The target is a DUF6950 family protein from Sedimenticola selenatireducens.

Target sequence: MMRLDGWEKRLMELLQAAHDRPFEWGNHDCALFAAAGVLAITGNDVAADVRGHYSSAKGALKVLKTLGMADLESATTHLLGNPVDTRLAGRGDVVLVETANGPTLAICAGIYAFAPGEKGSIAMARHAWRNAWKVG

Starting antibody Fv, with heavy and light chains each numbered sequentially: VH: QVQLVQSGAEVKKPGSSVKVSCKASGYTFTISKIHWVRQAPGQGLEWIGYIYPLLDSIEYNQKFKDKATITADESTNTAYMELSSLRSEDTAVYYCARSRSGRYYWGQGTLVTVSS VL: DIQMTQSPSTLSASVGDRVTITCSASSSILLVHWYQQKPGKAPKLLIYTTPKLQSGVPARFSGSGSGTEFTLTISSLQPDDFATYYCHQSWNPHQTFGQGTKVEVK

All structures and binding effects here are computed, and none has been tested experimentally.

## Trial 1

Heavy R100K + heavy G102N + light L30Q replaces an arginine with no steady contact, a glycine grazing target A48, and a leucine against target L14, A36 and L39. Predicted binding is stronger, and this becomes the parent sequence.

Heavy K100 forms a salt bridge with target D49, heavy N102 hydrogen-bonds to target D45, and light Q30 bonds to the target A36 backbone. Engaging the two aspartates plausibly helps, though no substitution is isolated.

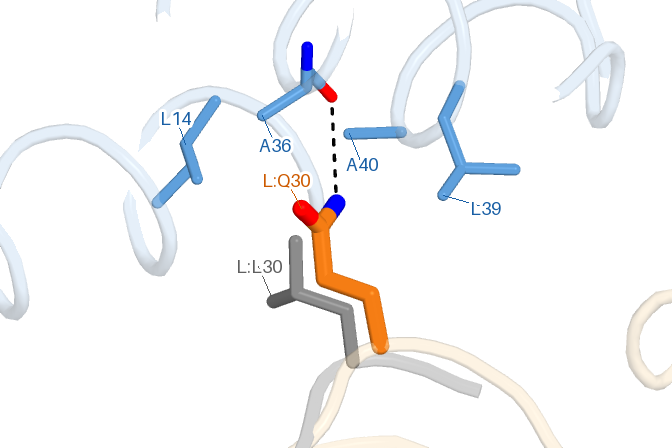
Light L30Q beside target L14, A36, L39 and A40, with the old side chain gray, the new one orange and target residues blue. Dashes in these pictures mark polar contacts in a single prediction; the text follows the consensus of the predictions, so the two can differ.

## Trial 2

Light W91Y + light N92Y changes a tryptophan resting on target L39 and R51 and an asparagine without a steady partner. Predicted binding is essentially unchanged, and the parent stays.

Light Y91 keeps target R51 but loses L39, while light Y92 hydrogen-bonds to target R21. The gain and loss may cancel.

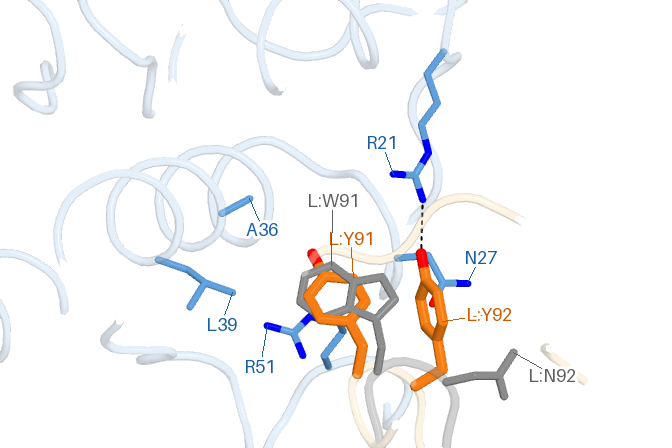
Light W91Y + N92Y with target R21, N27, A36, L39 and R51.

## Trial 3

In heavy K33T + light L31I, the lysine hydrogen-bonds to target H53 and the leucine touches target L39 and D45. Predicted affinity increases, so both carry forward.

Heavy T33 still touches target H53, and light I31 keeps only the nonpolar target L39. New hydrogen bonds join heavy Y50 to the target G52 backbone and heavy S101 to target D49, although heavy Y52 loses D49. The benefit may come from these neighbors settling differently.

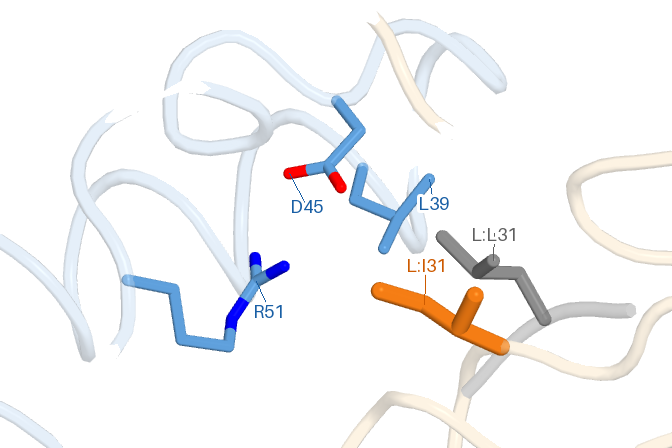
Light L31I with target L39, D45 and R51.

## Trial 4

Heavy I31L + heavy S57D + light T49I alters two residues that only brush the target and a serine bonded to the target H53 backbone. The modelled interaction is about as strong as before, and none is kept.

Heavy L31 has no steady contact, heavy D57 hydrogen-bonds to target H53, and light I49 meets target L39. Heavy S101 loses a bond to target D49, possibly offsetting these additions.

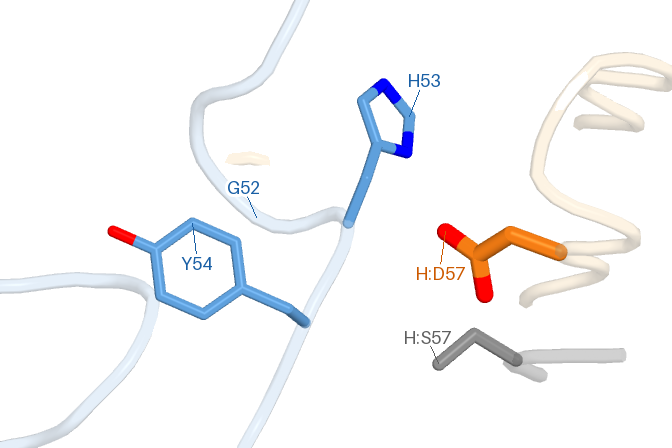
Heavy S57D with target G52, H53 and Y54.

## Trial 5

Light P93K replaces a proline lying against target N27 and G52. The substitution is predicted to strengthen binding and joins the parent sequence.

Light K93 retains both contacts and adds a salt bridge to target E24 and a backbone hydrogen bond to target N27. Light N92 also bonds to N27, and light Q30 to the target R10 backbone. Charge pairing and a backbone freed from the proline ring probably contribute.

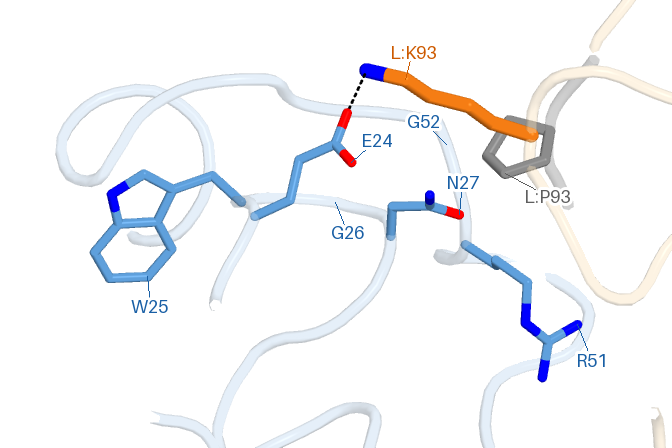
Light P93K with target E24, W25, G26, N27, R51 and G52.

## Trial 6

Heavy Y52N + light S28Y removes a ring from target H53 and enlarges a serine skimming target E13 and A17. Predicted binding holds level, so the parent stands.

Light Y28 covers target E13, L14 and A17, while heavy N52 makes only glancing contact. The extra packing may be balanced by losses elsewhere, including heavy L55 against target K62.

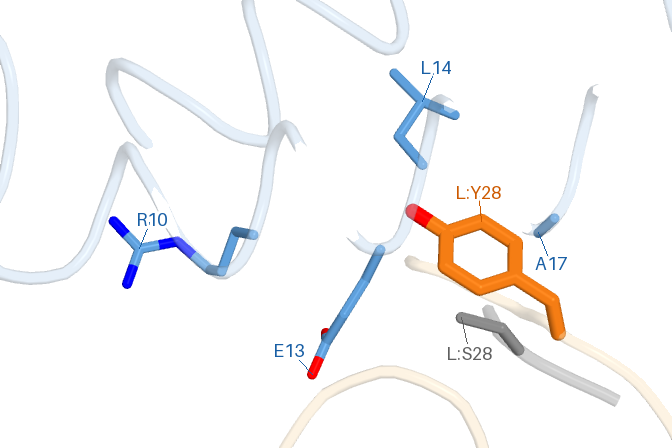
Light S28Y with target R10, E13, L14 and A17.

## Trial 7

Heavy Y50P + heavy L54M + heavy N102R changes the partners of target G52, T66 and D45, respectively. Predicted binding is much weaker, and the set is dropped.

Heavy M54 still reaches target T66, but heavy P50 has no steady contact. Heavy R102 trades target D45 for the R51 backbone, bringing two positive charges together, and the heavy K100 salt bridge disappears. Repulsion and lost bonds are both plausible causes.

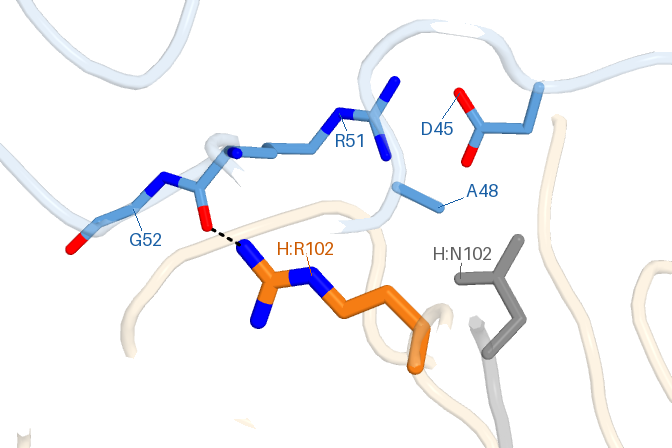
Heavy N102R with target D45, A48, R51 and G52.

## Trial 8

Heavy Y50F + heavy S57T alters residues hydrogen-bonded to the backbone of target G52 and H53, respectively. Predicted affinity stays about the same, and neither is adopted.

Heavy F50 loses its bond but stays against target G52. Heavy T57 keeps its bond and adds packing on target H53 and Y54. The tyrosine hydroxyl is either dispensable or compensated for.

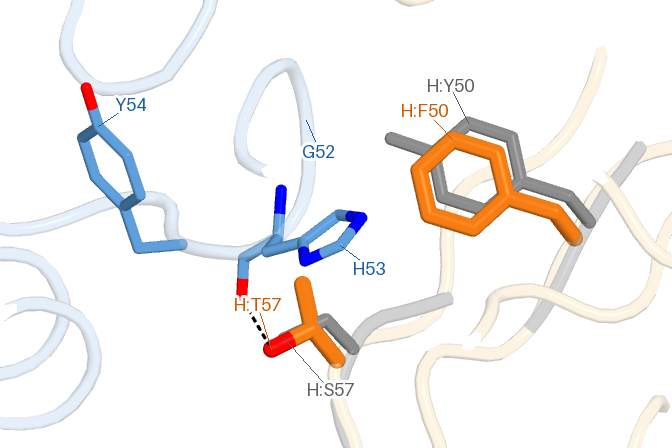
Heavy S57T + Y50F with target G52, H53 and Y54.

## Trial 9

Light N92K replaces the asparagine bonded to target N27. Predicted binding is reduced, so the asparagine stays.

Light K92 sits against the like-charged target R21, and light K93 loses its salt bridge to target E24. A second positive charge here seems to unsettle the loop.

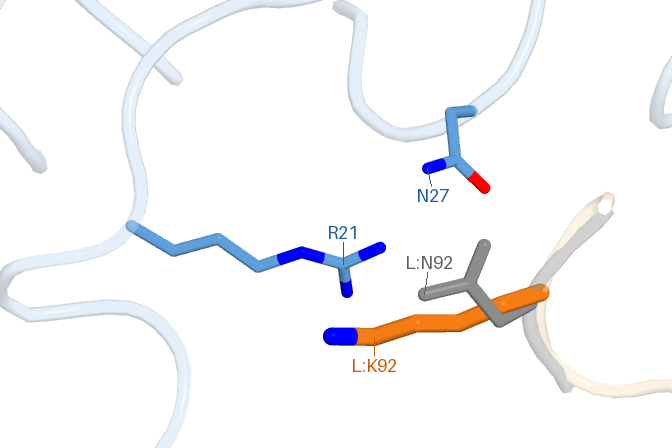
Light N92K with target R21 and N27.

## Trial 10

Heavy L54F + heavy N102F puts aromatic rings in place of the residues contacting target T66 and D45. Predicted affinity decreases sharply, and both are discarded.

The complex cannot be modelled reliably, so there are no contacts to explain the result. Phenylalanine cannot replace the side-chain bond to target D45, but either substitution could be responsible.

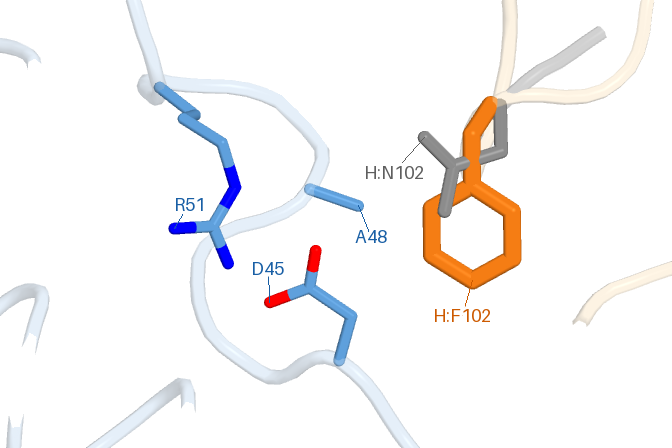
Heavy N102F with target D45, A48 and R51.

## Trial 11

Heavy Y52G + heavy S101D removes the tyrosine on target H53 and changes a serine bonded to target D49 through both backbone and side chain. Predicted binding is about unchanged, and the parent is retained.

Heavy G52 has no steady contact, and heavy D101 keeps only the backbone bond. New contacts, including heavy P53 on target H53, may compensate.

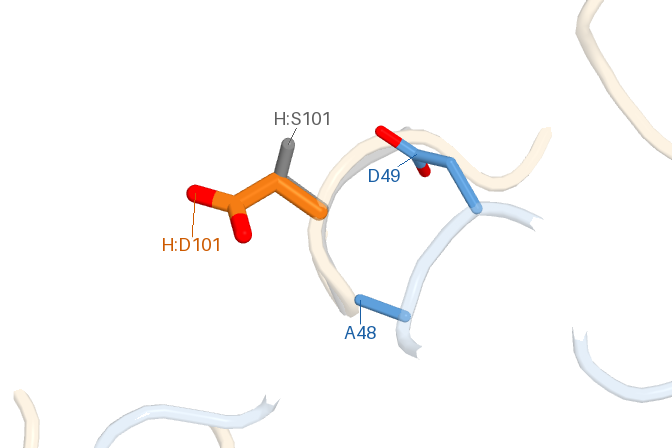
Heavy S101D with target A48 and D49.

## Trial 12

Heavy S57D, now alone, replaces the serine bonded to the target H53 backbone. The modelled interaction gets weaker, so the serine remains.

Heavy D57 bonds to target H53, but light Q30 and N92 lose their hydrogen bonds. The aspartate may disturb the wider fit. In trial 4, the other substitutions or the earlier parent may have masked this cost.

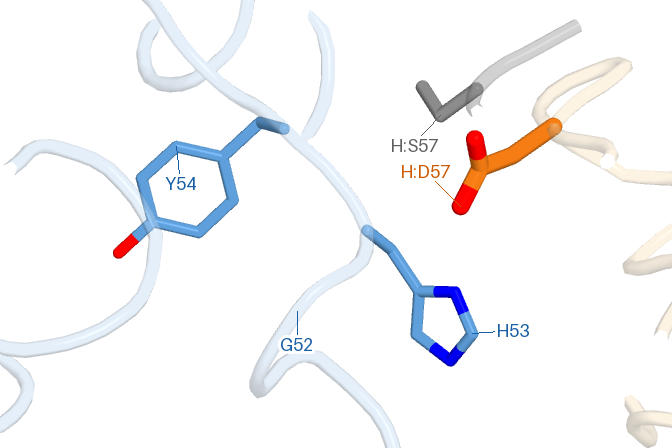
Heavy S57D with target G52, H53 and Y54.

## Trial 13

Light K52Y exchanges a lysine bonded to the target G43 backbone. Predicted affinity is effectively level, and the lysine is kept.

Light Y52 makes the same bond and adds packing on target G43, suggesting that positive charge is unnecessary here.

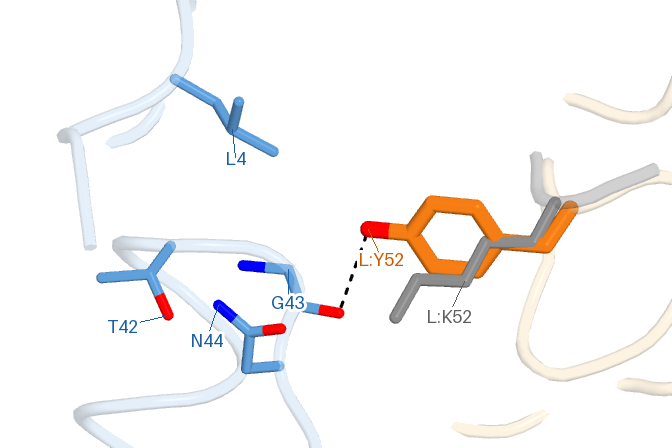
Light K52Y with target L4, T42, G43 and N44.

## Trial 14

Heavy T33D + heavy L55Y + light Q30N changes a threonine grazing target H53, a leucine on target K62, and the glutamine bonded to the target R10 backbone. The combination is predicted to weaken binding greatly and is rejected.

Heavy D33 and Y55 hydrogen-bond to target H53 and T66, but the shorter light N30 loses its bond. The antibody shifts, losing packing on target G52 and R10 and at heavy L54. This displacement probably outweighs the new bonds, though its source is unresolved.

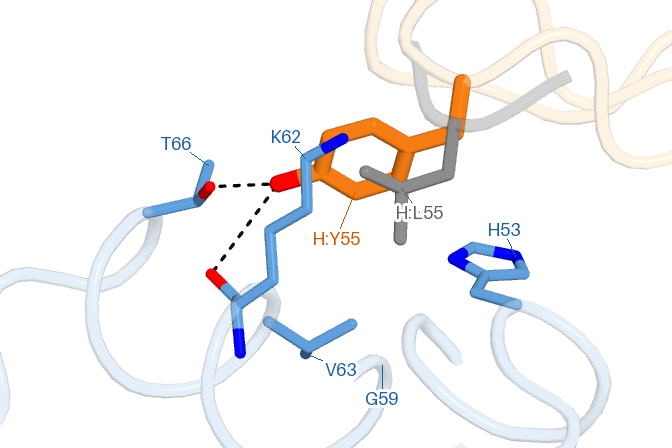
Heavy L55Y with target H53, G59, K62, V63 and T66.

## Trial 15

Heavy Y52S shrinks the tyrosine lying on target H53. Predicted binding shows no clear change, and the parent stays.

Heavy S52 still touches target H53, and heavy T33 and Y50 close in on it. As trials 6 and 11 suggest, the ring appears replaceable.

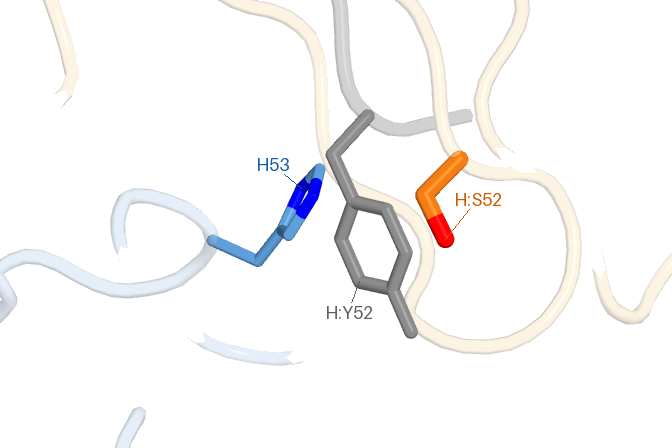
Heavy Y52S with target H53.

## Final design

The best design is the parent from trial 5, carrying heavy K33T + R100K + G102N and light L30Q + L31I + P93K. Its predicted binding is far stronger than at the start.

Final sequence: VH: QVQLVQSGAEVKKPGSSVKVSCKASGYTFTISTIHWVRQAPGQGLEWIGYIYPLLDSIEYNQKFKDKATITADESTNTAYMELSSLRSEDTAVYYCARSKSNRYYWGQGTLVTVSS VL: DIQMTQSPSTLSASVGDRVTITCSASSSIQIVHWYQQKPGKAPKLLIYTTPKLQSGVPARFSGSGSGTEFTLTISSLQPDDFATYYCHQSWNKHQTFGQGTKVEVK

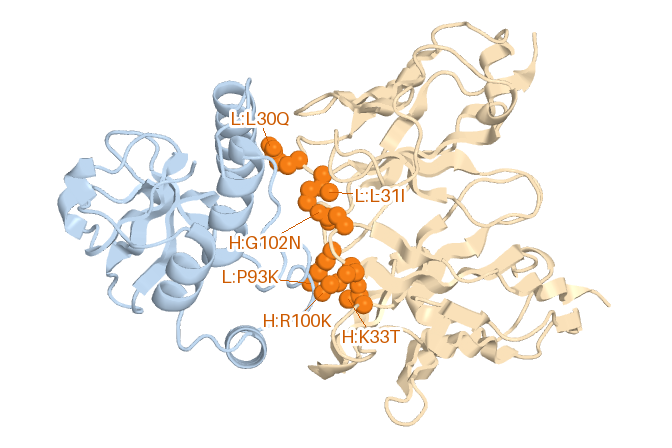
The final complex, with the target pale blue, the binder pale orange and side chains that differ from the start as orange spheres.

## What the target favors

The predictions favor lysines at light 93 and heavy 100, paired with target E24 and D49. Light P93K is the only gain isolated to one substitution. Neutral hydrogen-bonding residues support these pairs: asparagines at heavy 102 and light 92 for target D45 and N27, glutamine at light 30 for the target R10 backbone, and serine or threonine at heavy 57 for the target H53 backbone.

Packing in the favored design comes from light I31 and W91 on target L39, L14 and A36, a ring at heavy 50 on target G52, and leucines at heavy 54 and 55 on target T66 and K62. Heavy 52 and light 52 appear tolerant.

The predictions disfavor lysine at light 92, beside target R21, and aspartate at heavy 57. Arginine or phenylalanine at heavy 102, proline at heavy 50, larger residues at heavy 54, and the trial 14 substitutions also merit caution, though they appeared only in combinations.